Engineer: The target is a bacterial ParE-like toxin domain-containing protein: MKSRGVSGFWKCYWALPNNVRDAARAAYKKFRQNPAHPSLQLERLRSDPRFWSVRVTRDYRAVAQRFEGDVWIWIWIGSHKDFDREFPV

The starting binder is a nanobody: QLQLVESGGGLVQAGGSMRLSCAASGSIIDDPLGWHRQAPGKQRELVAAIADGATKYDDSVKGRFTISRDNTKNTVYLQMNSLKVEDTAVYYCARFLFDETGEDYWGQGTQVTVSS

In silico complex, binder last:
């Protein structure tokens, strides 16, 4: 598995509260070990099926595009409210 | 395992400048790297970060500090100008998120002391 964040992801990430950034690091550790881990709730976006979302905390999610060769490009992270706004159905 | 070693700390008078270095034991191309600091009795706080060409600075250091990366030397720098007594802290280099192990990597820290 190989992951990268684009500049838009990093801008979102640095705007998060400290405890949420800690949770994002913990969620990525789980994701790297097993993307299917139930707590991650990995699911395809309905608005654009090229993308997948992952639960960071109850209130926060991250979004990535998956490519061939088990490559993940992370494009966004933020609150669940912002997720509904940014990625409407 | 990636190792991070900070250097360049020490004693400096207010208004002075100092450059911190963080040498990595391996390639850091595209890695999310940053500097954090912890003053006595305070929580560790993000000072500056660099990832995928994007930079982030804490508001208290904006315009005074500059983070940069030299991928050929596997080194991240923090140039600190116009230093204030409030900048006194232990400065840590960190690499986190999207690493091979899923673990965060922290240096041992380097003391920066700004005297008036």
């Amino acid at each position: 598995m190989k992951s990268r964040g684009v500049s838009g992801f990093w801008k979102c990430y640095w705007a998060l509260p400290n405890n949420v950034r800690d949770a994002a690091r913990a969620a990525y550790k789980k994701f790297r070990q097993n993307p299917a881990h139930p707590s991650l709730q990995l699911e395809r976006l309905r608005s654009d099926p090229r993308f997948w979302s992952v639960r960071v905390t109850r209130d926060y999610r991250a979004v990535a595009q998956r490519f061939e060769g088990d490559v993940w490009i992370w494009i966004w992270i933020g609150s669940h409210k912002d997720f509904d706004r940014e990625f409407p159905v | 395992q990636l190792q991070l070693v900070e250097s360049g700390g020490g004693l400096v008078q207010a208004g002075g400048s100092m450059r911190l270095s963080c040498a990595a034991s391996g390639s850091i191309i595209d890695d999310p790297l940053g500097w954090h600091r912890q003053a006595p009795g305070k929580q560790r706080e993000l000072v500056a970060a660099i990832a995928d060409g994007a930079t982030k600075y804490d508001d208290s250091v904006k315009g005074r500090f500059t983070i940069s990366r030299d991928n050929t030397k596997n080194t991240v720098y923090l140039q600190m100008n116009s230093l204030k007594v409030e900048d006194t802290a232990v400065y840590y280099c960190a690499r986190f998120l999207f690493d091979e192990t899923g673990e965060d990597y922290w240096g041992q820290g380097t003391q920066v002391t700004v005297s008036s």

How does it sit?

Analyst: All structures and outcomes here are computed, so they are plausible guesses rather than measurements. Numbering runs sequentially along each chain, not by an antibody scheme.

In CDR3, F96, L97 and F98 cover a largely aromatic target patch including F9, W10, Y13, W14 and Y28, while binder E103 and D104 form salt bridges with target K29 and R25. Binder P32 and A51 rest against target W10, binder A49 and K56 meet target W14, and binder D30 and D52 pair with target R4.

Engineer: Do A51Y and A54L reduce the binder's hold on the target?

Analyst: No, the predicted hold is about the same, so the start remains the working design. Y51 reaches target S7 and W14 as well as W10, and position 54 trades target S7 for K11. But binder D52 loses its hydrogen bond to the target S7 backbone, so gains and losses may cancel.

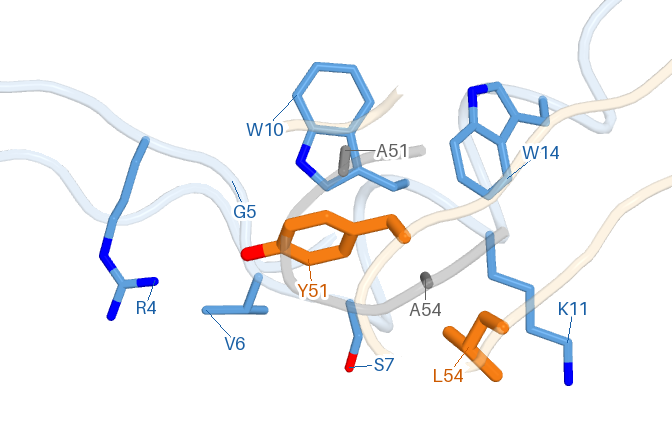
A51Y and A54L near target S7, W10, K11 and W14, with old side chains gray, new ones orange and target residues blue. Each close-up shows one of several predicted models, with close polar atoms joined by dashes; the discussion ignores those that don't recur across predictions.

Engineer: Do P32G and F98L damage the interface?

Analyst: Yes, predicted binding suffers. P32 lies against target W10, and F98 nestles among target F9, W10, Y28 and W74. The variant has no reliable pose; both changes remove nonpolar surface, and either could be responsible.

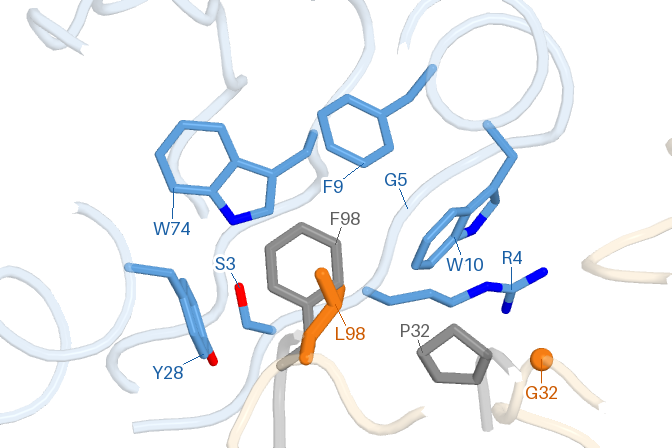
F98L and P32G with target F9, W10, Y28 and W74.

Engineer: Do E100Y and T101R improve recognition of the target?

Analyst: No, modelled recognition worsens. E100 has a backbone hydrogen bond to target R32, which T101 only grazes. The variant cannot be placed confidently, but removing an acid and adding a positive charge beside an arginine may be unfavorable.

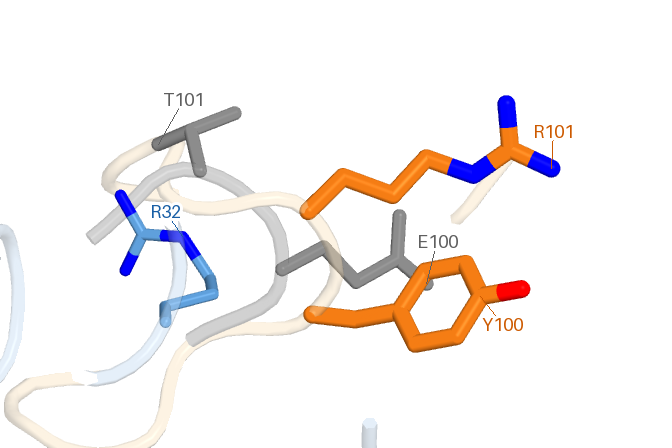
E100Y and T101R with target R32.

Engineer: Consider A49Y with A51Y. Does that raise, lower or preserve binding?

Analyst: It lowers predicted binding sharply. The alanines sit against target W14 and W10, and no dependable pose emerges with two tyrosines. Since Y51 is tolerated alongside L54, crowding at 49, or between the new rings, is a plausible cause.

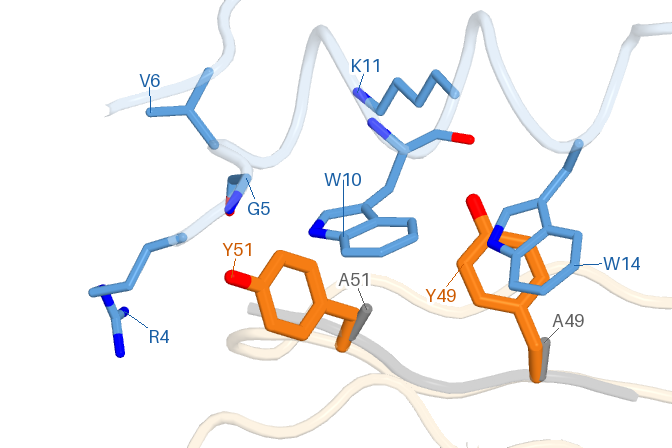
A51Y and A49Y laid onto the earlier design's pose, with target W10, K11 and W14.

Engineer: Would leaving out D99S mean missing a better binder?

Analyst: Yes, it is predicted to bind far better, and it becomes the working design. Aspartate and serine both merely brush target Y28 and R32, so the contacts do not explain the gain.

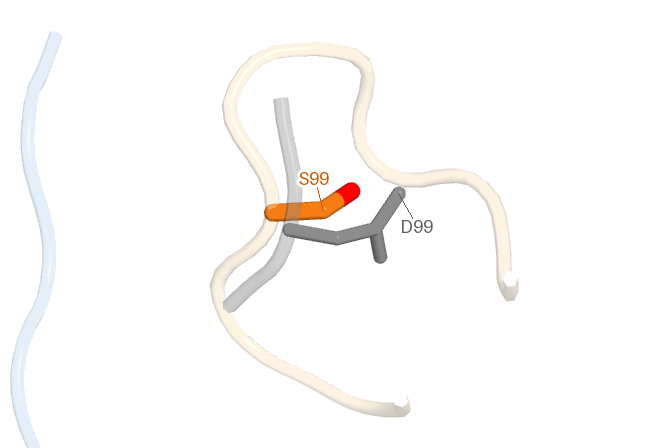
D99S, with no target residue close enough to draw.

Engineer: Against that working design, do A51W and D104E lose or gain affinity?

Analyst: They lose a great deal of predicted affinity. A51 touches target W10 and D104 pairs with target R25. Both replacements are larger, but without a trustworthy pose this round cannot assign blame.

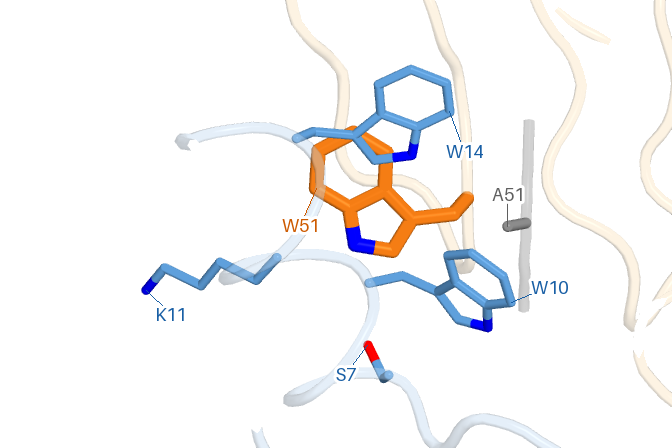
A51W with target S7, W10, K11 and W14.

Engineer: Does D52R loosen the hold?

Analyst: Yes, the computed hold is much weaker. D52 lies along target V6 and S7 and hydrogen-bonds to the S7 backbone. Arginine leaves the pose uncertain, perhaps because it is long and brings positive charge near target R4.

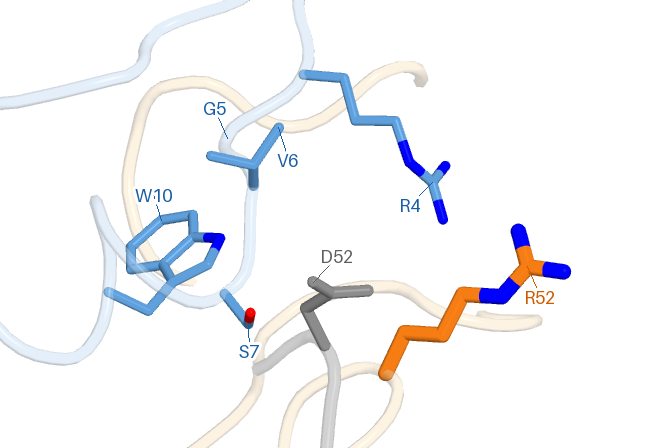
D52R with target R4, V6, S7 and W10.

Engineer: Do D52E and F96Y harm the interface?

Analyst: Yes, binding is expected to suffer. E52 makes a salt bridge with target R4 but gives up the hydrogen bond to target S7. Where F96 leans on target W14 and R25, Y96 only skims target W10 and W14. Either loss might outweigh the salt bridge.

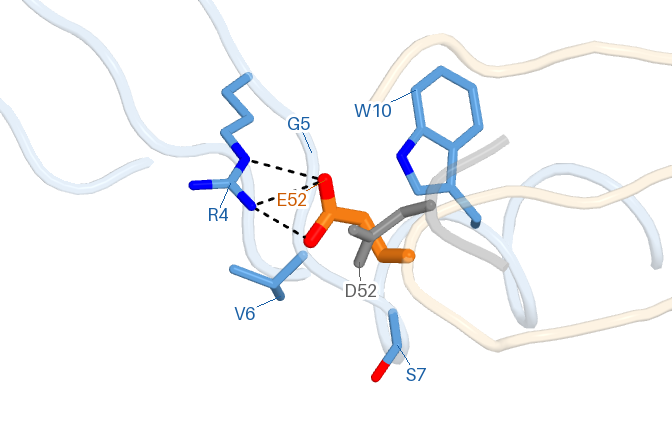
D52E with target R4, V6, S7 and W10.

Engineer: Do S99N and G102S confer better recognition?

Analyst: No, predicted recognition is far worse. Position 99 stays marginal, while S102 gains a backbone hydrogen bond to target K29, which glycine hardly touches. However, binder E103 loses its salt bridge to that lysine, possibly a poor exchange.

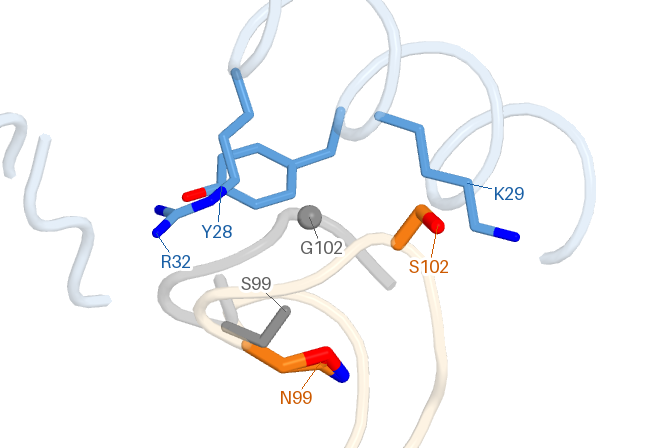
G102S and S99N with target Y28, K29 and R32.

Engineer: Take D52P with D104E. Is binding raised, lowered or preserved?

Analyst: Raised, in the prediction, and both join S99 in the working design. P52 trades aspartate's contacts with target V6 and S7 for one with target W10, which binder A54 now also meets. E104 keeps the salt bridge to target R25. Proline's nonpolar ring may suit the tryptophan, though this round isolates neither change.

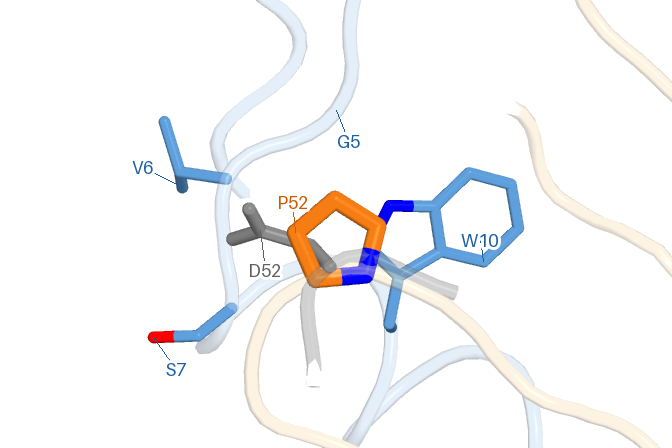
D52P with target V6, S7 and W10.

Engineer: Would leaving out F98K mean missing a better binder?

Analyst: No, predicted binding declines steeply, with no reliable pose. F98 sits among target F9, W10, Y28 and W74, and lysine would presumably bury a charge where an aromatic ring fits.

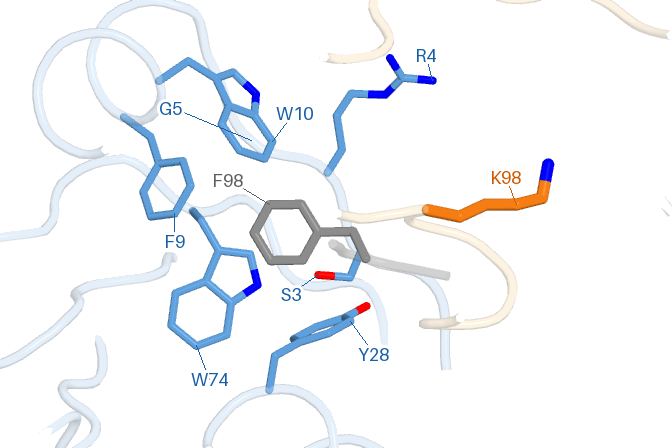
F98K with target F9, W10, Y28 and W74.

Engineer: Does the variant with A51W and S99D lose or gain affinity?

Analyst: It gains predicted affinity and becomes the working design. Where alanine meets only target W10, W51 spreads across target S7, W10, K11 and W14 and hydrogen-bonds to S7. D99 makes a backbone hydrogen bond to target Y28, which serine just brushes.

The pose also shifts: framework L46 reaches target N18 and R21, while binder P52 leaves target W10. A51W appears in an earlier losing pair, and S99D undoes an earlier gain, so their value seems to depend on the surrounding residues and pose.

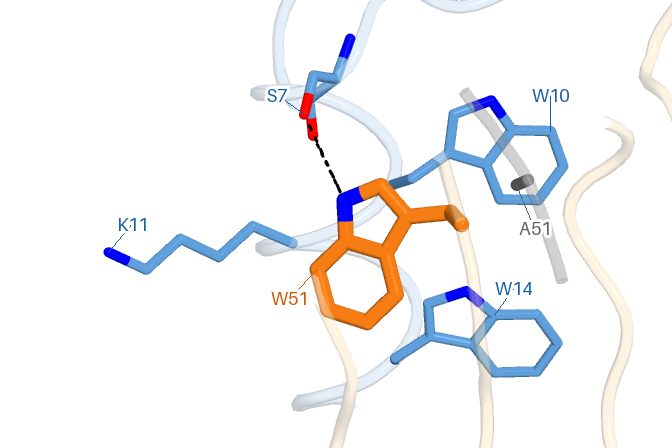
A51W with target S7, W10, K11 and W14.

Engineer: Does L33W reduce the hold?

Analyst: Yes, the modelled hold is greatly reduced. Both side chains scarcely reach target W14, but binder L46 loses its hydrogen bond to target N18, and binder K56 leaves target A15. The added bulk may disturb the seating indirectly.

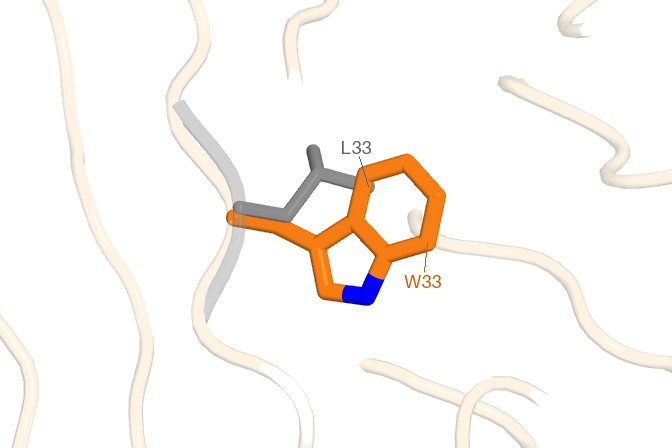
L33W, with no target residue near enough to draw.

Engineer: Do G34L and F98M damage the interface?

Analyst: Yes, predicted binding suffers badly, and the pose is unresolved. G34 only grazes target W14, while F98 now lies against target F9, W10, Y13, A24, R25 and Y28. Losing that ring, or adding a side chain where glycine has none, could be the cause.

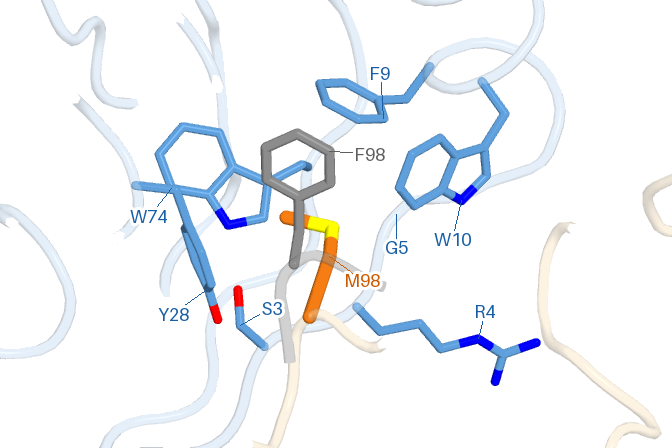
F98M with target F9, W10, Y28 and W74.

Engineer: Do W51A and F96Y improve recognition?

Analyst: No, computed recognition worsens greatly. A51 keeps only target W10 from tryptophan's broad footprint, and position 96 moves from target R25, Y28 and K29 to target W14. Binder L46 also loses target N18 and R21, suggesting that the shifted seating is undone.

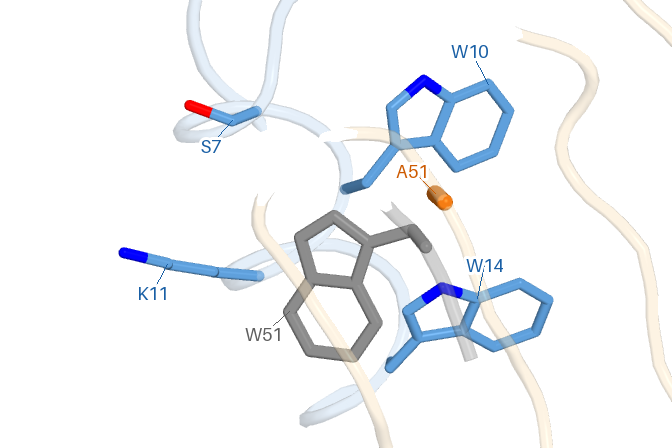
W51A with target S7, W10, K11 and W14.

Engineer: Consider P32S with W51A. Does that raise, lower or preserve binding?

Analyst: It lowers expected binding by a wide margin, leaving no dependable pose. P32 and W51 both touch target W10, so the smaller replacements may uncover that ring, besides removing W51's hydrogen bonds to target S7.

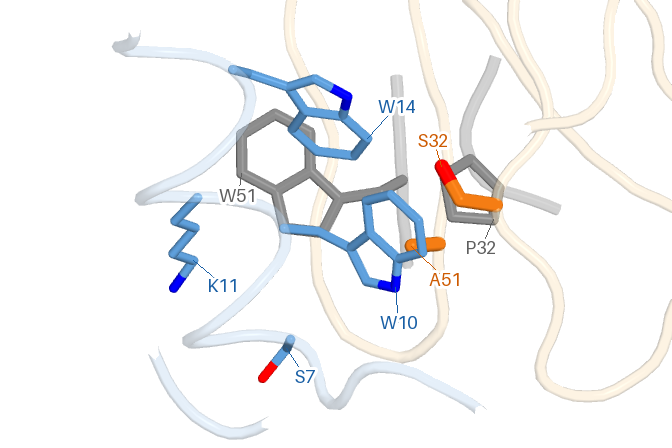
W51A and P32S with target S7, W10, K11 and W14.

Engineer: Which variant ranks highest overall?

Analyst: The one carrying A51W, D52P and D104E, with aspartate back at 99. It has a confidently modelled interface and is predicted to bind far better than the start: QLQLVESGGGLVQAGGSMRLSCAASGSIIDDPLGWHRQAPGKQRELVAAIWPGATKYDDSVKGRFTISRDNTKNTVYLQMNSLKVEDTAVYYCARFLFDETGEEYWGQGTQVTVSS

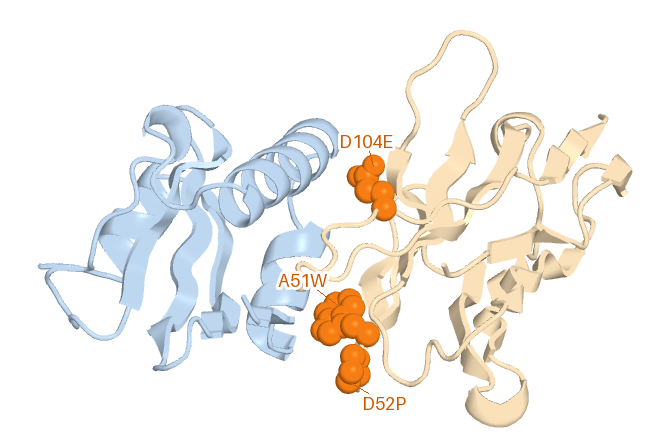
The whole final complex, target pale blue and binder pale orange, with side chains that differ from the start as orange spheres.

Engineer: What does this target want from a binder?

Analyst: The predictions favor covering its helical aromatic face. That means phenylalanine at binder 98 against target F9, W10, Y13 and Y28, proline at 32 against target W10, and phenylalanine at 96 beside target R25, Y28 and K29. Tryptophan at binder 51 spans target S7 to W14, though it is favored only in the design that also has P52 and D99. An acid at binder 104 suits target R25 and K29, while backbone hydrogen bonds tie CDR3 to target Y28 and R32.

They disfavor positive charge at binder 52 or 98 and tryptophan at 33. Bulk at 34 or 49, tyrosine at 96, nonaromatic replacements at 98 and loss of P32 also look risky, although that evidence comes largely from paired changes.